# Side-chain replacements in a minibinder against a Clostridium GIY-YIG nuclease family protein

The target was a GIY-YIG nuclease family protein from Clostridium.

Target sequence: MGVYIIVNKTRSNDKELIIKIGCSKNIHNRFKQIKKSFIFNGIKDELEIMQVIRCNKYKIMEKHLHQIMHSKKLINKYGNEWFKTDEDFLNRALMRIDLNYYK

Starting binder sequence: PAEAIAVLARLERALARGDPAAVERYLDSPAVRGLQTVYLIRQNVADGKPDPGSVMARMARRQARREIRRLRRQ

The predicted pose of the binder on its target:
Amino acid sequence: MGVYIIVNKTRSNDKELIIKIGCSKNIHNRFKQIKKSFIFNGIKDELEIMQVIRCNKYKIMEKHLHQIMHSKKLINKYGNEWFKTDEDFLNRALMRIDLNYYK
Amino acid sequence: PAEAIAVLARLERALARGDPAAVERYLDSPAVRGLQTVYLIRQNVADGKPDPGSVMARMARRQARREIRRLRRQ
Repeated sequence: MGVYIIVNKTRSNDKELIIKIGCSKNIHNRFKQIKKSFIFNGIKDELEIMQVIRCNKYKIMEKHLHQIMHSKKLINKYGNEWFKTDEDFLNRALMRIDLNYYK
Repeated sequence: PAEAIAVLARLERALARGDPAAVERYLDSPAVRGLQTVYLIRQNVADGKPDPGSVMARMARRQARREIRRLRRQ
């Protein structure tokens, strides 16, 4: 159980990351479901998990990360949980999360 | 912070060459214990051997490099 960050490798490059920030009780199963949804909708983009953060209060952590990342939010056909960012901004956002709070 | 920087540099190199035993050894070093950056790297590598070509391993290496830069500024 925890937060996951998925990168869309097809739409990302060294300077610009297209990522999804979500949470699940079972991150592996959730990732499989997301890949299946892409296939079902005819989207051939390749996805990969780039960060996992295991915690009990994962829904609250996800909301906090979404707030931190709000300026990078990408509103498109993929939903409300996708962001267009660079790696430095993402790593700074991750360092703002107080992991002890979410145990 | 000189010892923590040295361990993080070794960790970055171990991730680059795909050496899981070395990665584990450096993650367990007392010099880096308690660093949030090291906790994030451990979260990524906990489920298996790091593939040095994976996005996860690349992210981990960049996290280690960023922490080195942060510690040098102190």

All structures and outcomes reported here were computed, and none was measured.

(1) The M59F/R62K mutant was predicted to bind the target more avidly than the starting binder. In helix 4, F59 kept the methionine's contacts with target M50 and L90 and exchanged E87 for L94, a nonpolar setting that plausibly suited an aromatic ring. K62 preserved the salt bridge to target E87, while binder Q63 lost a hydrogen bond to target N91. Neither replacement was tested alone, and both were carried forward into the parent, the best design at each stage.

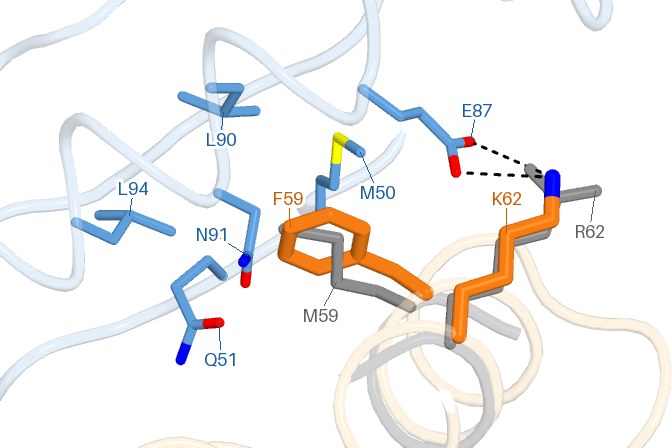
M59F and R62K near target M50, E87, L90 and L94, with old side chains in gray, new ones in orange and target residues in blue. Here and below, any dashes link polar atoms that lie close in one sampled model; the discussion ignores those that don't recur across predictions.

(2) With Q36L and Q43W made in helix 3, the binder was expected to bind far worse than the parent. L36 still lay against target M95 and L99 but could not reproduce the glutamine's hydrogen bonds to the backbone of L94 and I97. W43 rested on target I53, R54 and L99, and the hydrogen bonds with R54 disappeared. The loss of polar anchoring probably mattered, although the cost could not be divided between the sites.

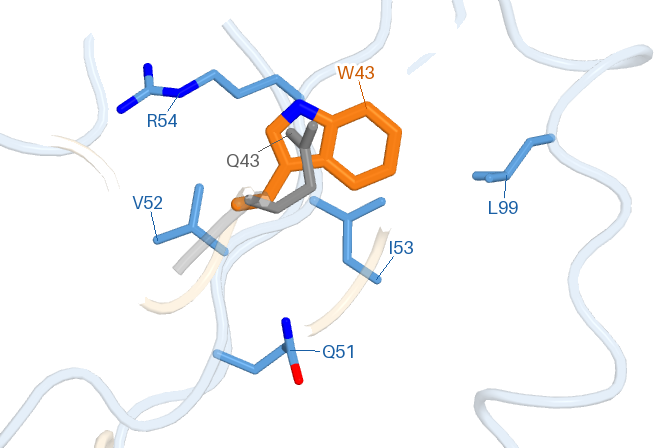
Q43W beside target V52, I53, R54 and L99.

(3) When L40F and F59S were introduced into the parent, predicted binding was greatly weakened. Binder L40, in helix 3, had contacted target Q51 and I53, and F59 had covered target M50, L90 and L94. The mutant could not be placed reliably on the target, so its contacts were unknown. Crowding at position 40 and lost nonpolar surface at 59 were both possible causes.

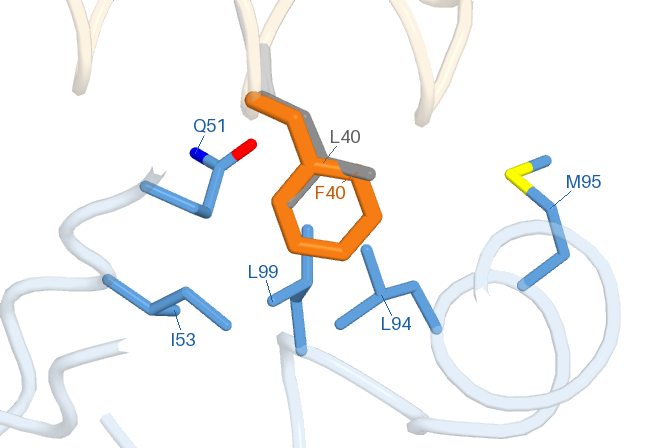
L40F with target Q51, I53, L94, M95 and L99.

(4) For Y39R, the computed verdict was improved binding. The helix 3 tyrosine had formed a hydrogen bond to the backbone of target R54, whereas the arginine bonded to N100 and stayed against L99. Binder Q36 also gained a hydrogen bond to the backbone of target M95, and binder L40 reached target L99. Arginine may have suited the site because its long stem could lie on the leucine while its polar tip met the asparagine. Y39R was carried forward.

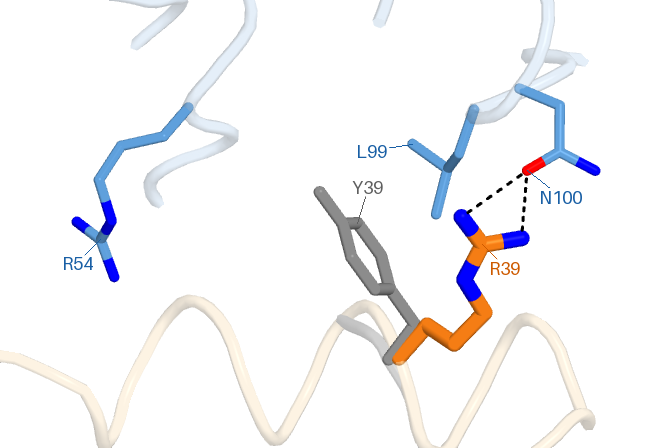
Y39R with target R54, L99 and N100.

(5) Following L40M and R66E, the binder was predicted to hold the target less tightly than the parent did. M40 kept the leucine's contacts and added target Q51 and L94. In helix 4, E66 gave up the arginine's salt bridges to target E87 and D88 and put a negative charge near D88. Binder Q43 and N44 also lost some hydrogen bonding. Repulsion from the acidic patch was a likely cause, but an effect of M40 could not be excluded.

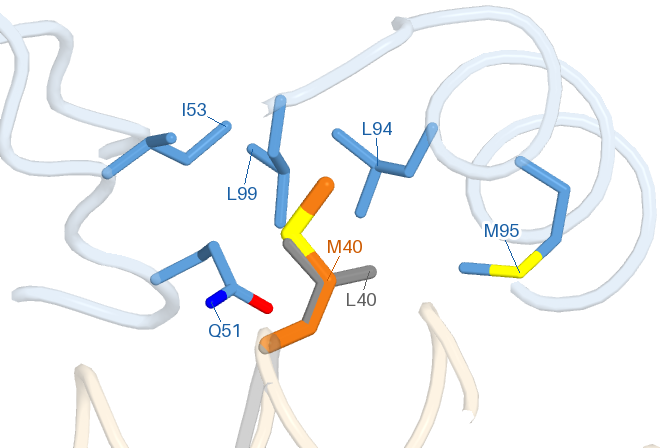
L40M among target Q51, I53, L94 and L99.

(6) Introducing K49L improved the modelled binding. Neither lysine nor leucine at this binder loop position made a persistent contact with the target, so the contacts did not explain the gain. The replacement joined M59F, R62K and Y39R in the parent.

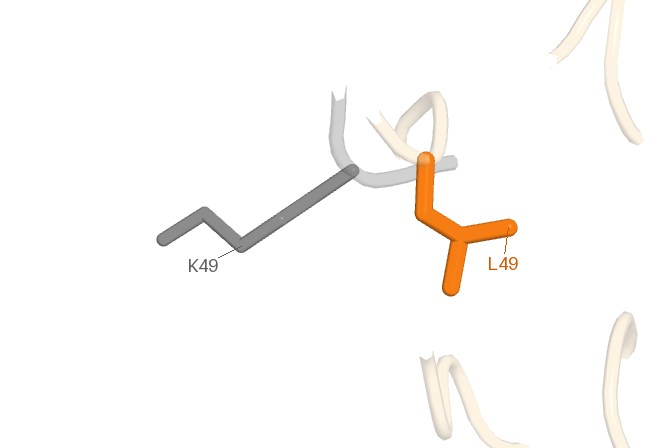
K49L, with no target residue close enough to be drawn.

(7) The M56R mutant was predicted to bind less avidly than the parent. In helix 4, M56 had rested on I49 and V52 of a target strand. R56 lost these contacts and made only a hydrogen bond from its backbone to target E48, while binder Q43 lost part of its hold on target V52 and R54. A charged group was probably a poor match for this nonpolar patch.

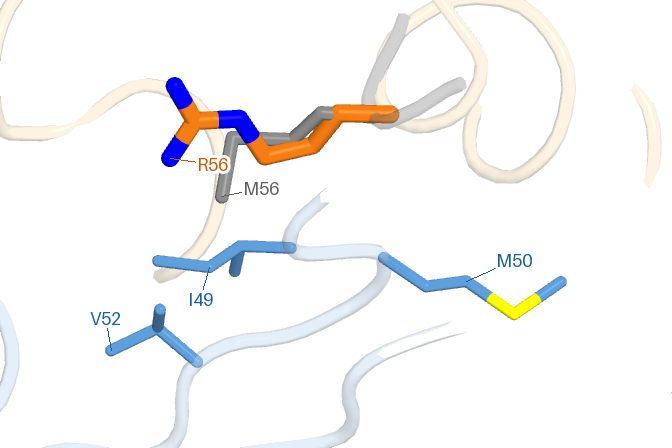
M56R facing target I49, M50 and V52.

(8) With E67D made in helix 4, the binder was expected to bind about equally well. Both acidic side chains only grazed target M95, which suggested that shortening this one had little to disturb. The parent was retained.

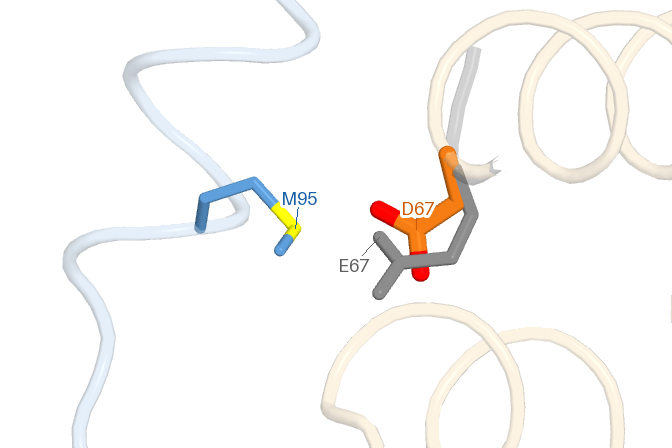
E67D near target M95.

(9) When Q36Y was introduced, predicted binding fell sharply. Y36 still formed hydrogen bonds to the backbone of target L94 and I97, and its packing spread to those residues as well as M95 and L99. Elsewhere, binder Q43 lost packing and a hydrogen bond with target R54. The local contacts did not explain so large a loss, though the bulky ring may have shifted the seating of helix 3.

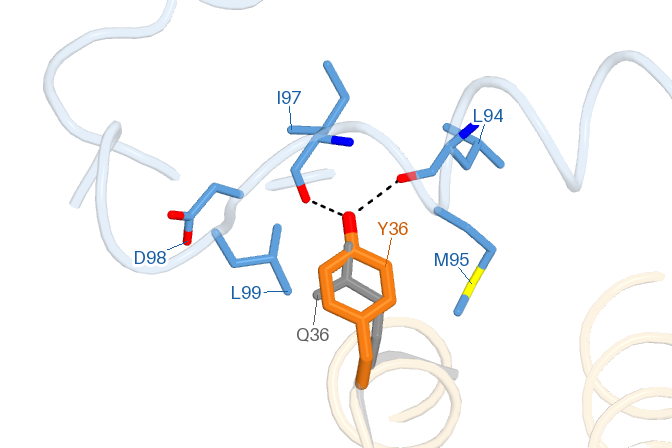
Q36Y with target L94, M95, I97 and L99.

(10) The computed verdict on Q36A with Q63K was worsened binding. A36 touched only target M95, having lost L99 and the hydrogen bonds to the target backbone. In helix 4, K63 bonded to target N91 in place of Q51, and binder Q43 again lost a hydrogen bond to target R54. The replacements were not separated, but the result was consistent with position 36 needing both the size and the polarity of glutamine.

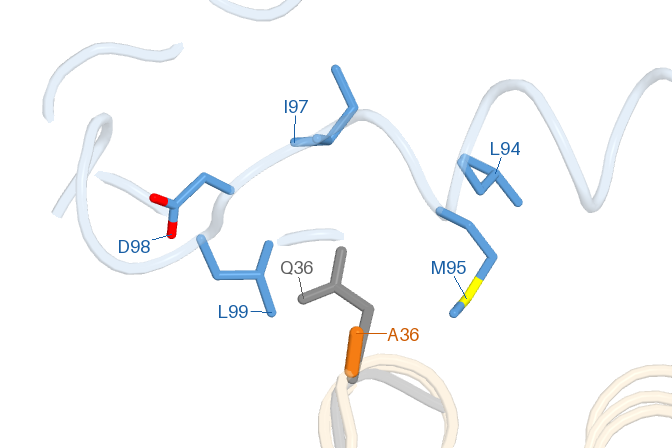
Q36A with target L94, M95, I97 and L99.

(11) Following D47Q, the binder was predicted to bind about as tightly as the parent. This loop residue exchanged a salt bridge with target R54 for a hydrogen bond to the same arginine, so a neutral polar partner appeared sufficient. The replacement was not adopted.

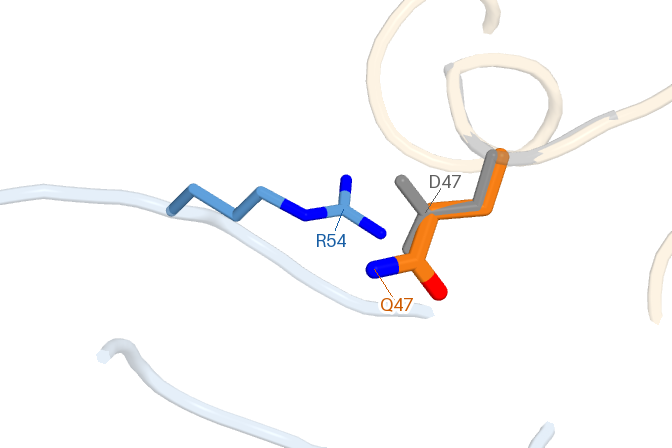
D47Q beside target R54.

(12) Introducing A46E and K62Y left the modelled binding about the same. Position 46, in helix 3, remained at the fringe of target R54. Y62 lost the lysine's salt bridge to target E87 but lay against E87 and N91 and formed a hydrogen bond to the backbone of D88. Binder R66 also lost its salt bridge to target E87. The new contacts may have offset these losses, and the parent was kept.

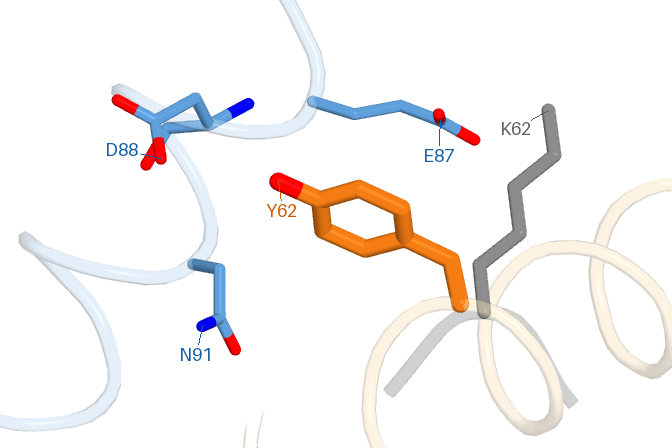
K62Y with target E87, D88 and N91.

(13) The T37Y/Q43W mutant was expected to bind less avidly than the parent. In helix 3, T37 had scarcely reached target M95, whereas Y37 contacted M95 and N91 and bonded to the N91 backbone. W43, however, lost target V52 and all hydrogen bonding with R54. Binder R66 also lost its salt bridge to target E87 and lay near the like-charged target R92. These losses apparently outweighed any benefit from the tyrosine.

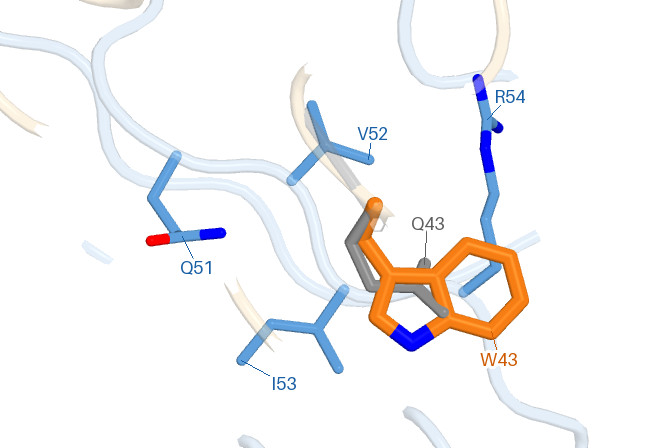
Q43W with target Q51, V52, I53 and R54.

(14) With R66K made, the binder was predicted to bind about as well as the parent, which was retained. K66 kept the packing against target E87 and N91 and the salt bridge to D88, though not that to E87, and binder R70 gained a hydrogen bond to target N91. Taken with the mutant containing R66E, this suggested that positive charge mattered more here than the group carrying it.

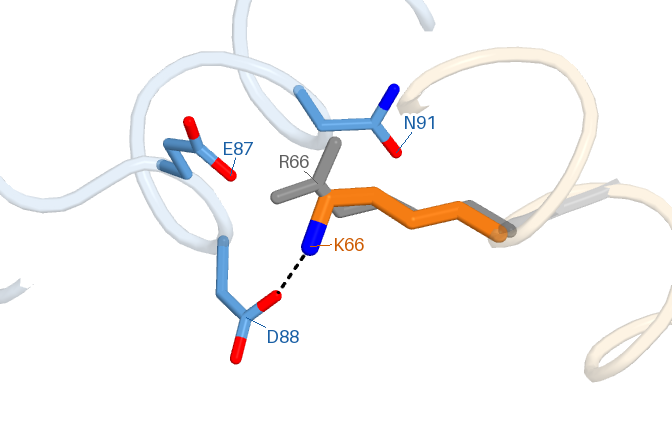
R66K with target E87, D88 and N91.

(15) When Q43W and Q63L were introduced, computed binding was weakened. W43 lay on target I53, R54 and L99 without the glutamine's hydrogen bonds, and L63 lost the hydrogen bond to target Q51, merely brushing Q51 and N91. W43 had now accompanied a loss alongside three different replacements, which implicated it without isolating it.

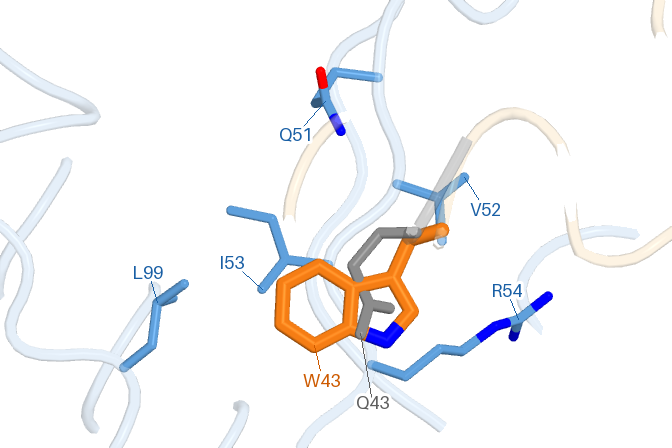
Q43W near target V52, I53, R54 and L99.

(16) For Q63S, the computed verdict was essentially steady binding. The short serine lost the hydrogen bond to target Q51 and made only marginal contact with N91, and binder L40 no longer packed against target Q51. The bond from position 63 therefore seemed dispensable. The parent remained unchanged.

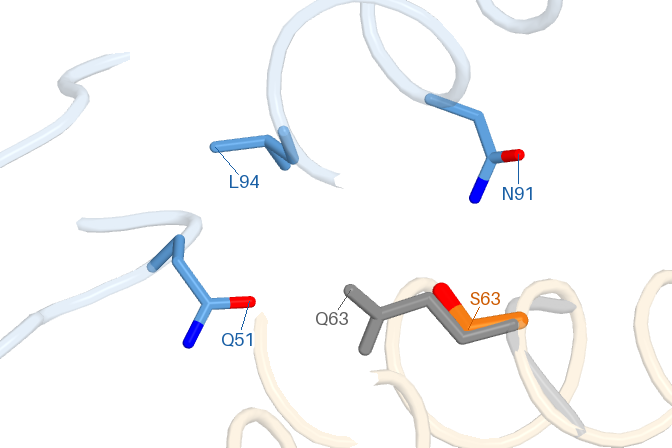
Q63S with target Q51, N91 and L94.

(17) Following Q43D, the binder was expected to bind about as tightly as the parent. D43 lost some hydrogen bonding with target R54 but kept the bond to its backbone and the packing against V52, I53 and R54. Binder A46 and R66 gained contacts with target R54 and D88, respectively. The contrast with tryptophan suggested that a compact polar group able to engage the strand backbone was enough. Q43D was not carried forward.

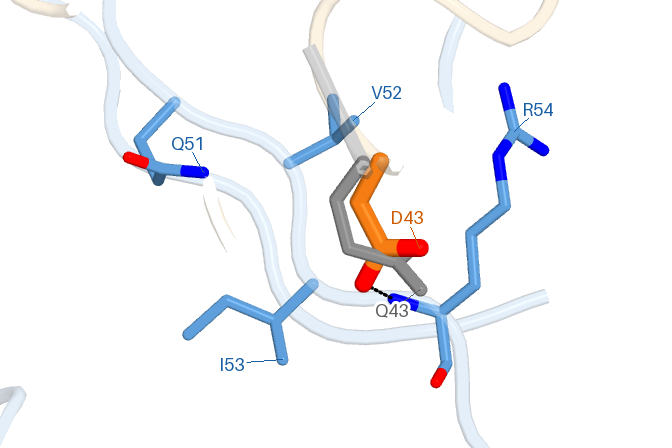
Q43D with target Q51, V52, I53 and R54.

(18) Introducing Q63Y greatly weakened the predicted binding. Y63 kept a hydrogen bond to target Q51 and added packing against L94, so the contacts did not account for the loss. Since serine had been tolerated, the ring may have been too large for the space between binder and target.

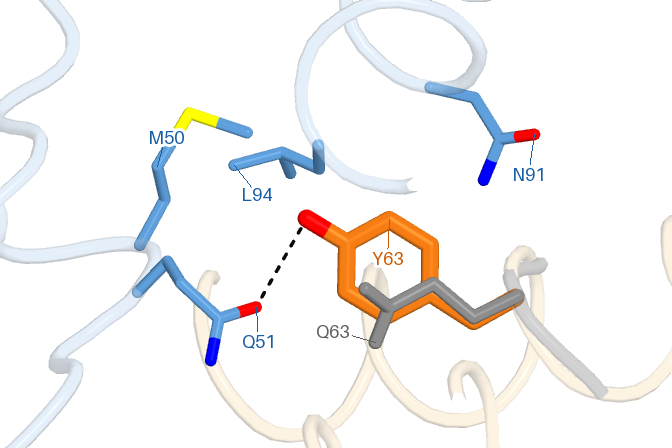
Q63Y among target M50, Q51, N91 and L94.

The best design overall was mutant 6, which carried Y39R, K49L, M59F and R62K. It was predicted to bind far better than the starting binder, and its interface was modelled with confidence.

Final binder sequence: PAEAIAVLARLERALARGDPAAVERYLDSPAVRGLQTVRLIRQNVADGLPDPGSVMARFARKQARREIRRLRRQ

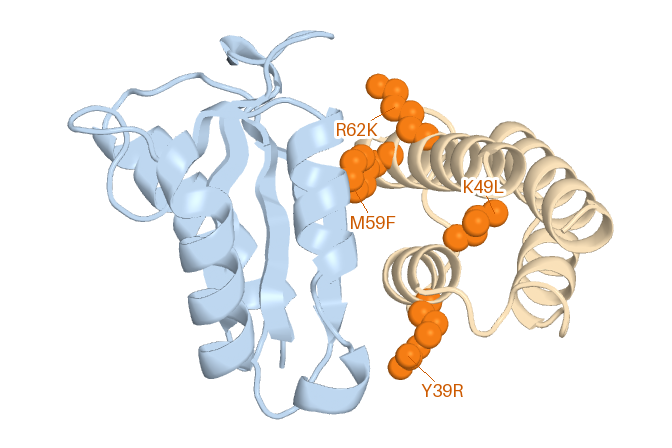
The final complex, with the target in pale blue, the binder in pale orange and the side chains that differ from the start as orange spheres.

Overall, the predictions favored a binder whose helix 3 formed hydrogen bonds to the target backbone through modestly sized polar side chains. Glutamine served best at 36, against target L94 and I97, and either glutamine or aspartate served at 43, against target R54. Binder N44, which was never varied, bonded to the backbone of target M50 and V52. Arginine was preferred to tyrosine at 39, beside target L99 and N100, and binder L40 occupied the nonpolar surface of target I53, L94 and L99. In the following binder loop, aspartate or glutamine suited 47, and leucine was favored over lysine at 49 for no evident reason.

On helix 4, the predictions favored nonpolar side chains at 56 and 59, with methionine against target I49 and V52 and phenylalanine, introduced together with K62, against target M50, L90 and L94. Near target E87 and D88, arginine or lysine suited binder position 66, while 62 accepted lysine or tyrosine. The clearest choices to avoid were tyrosine at 36 or 63 and arginine at 56. On the evidence of paired replacements only, the predictions also disfavored tryptophan at 43, leucine or alanine at 36, glutamate at 66, and L40F combined with F59S.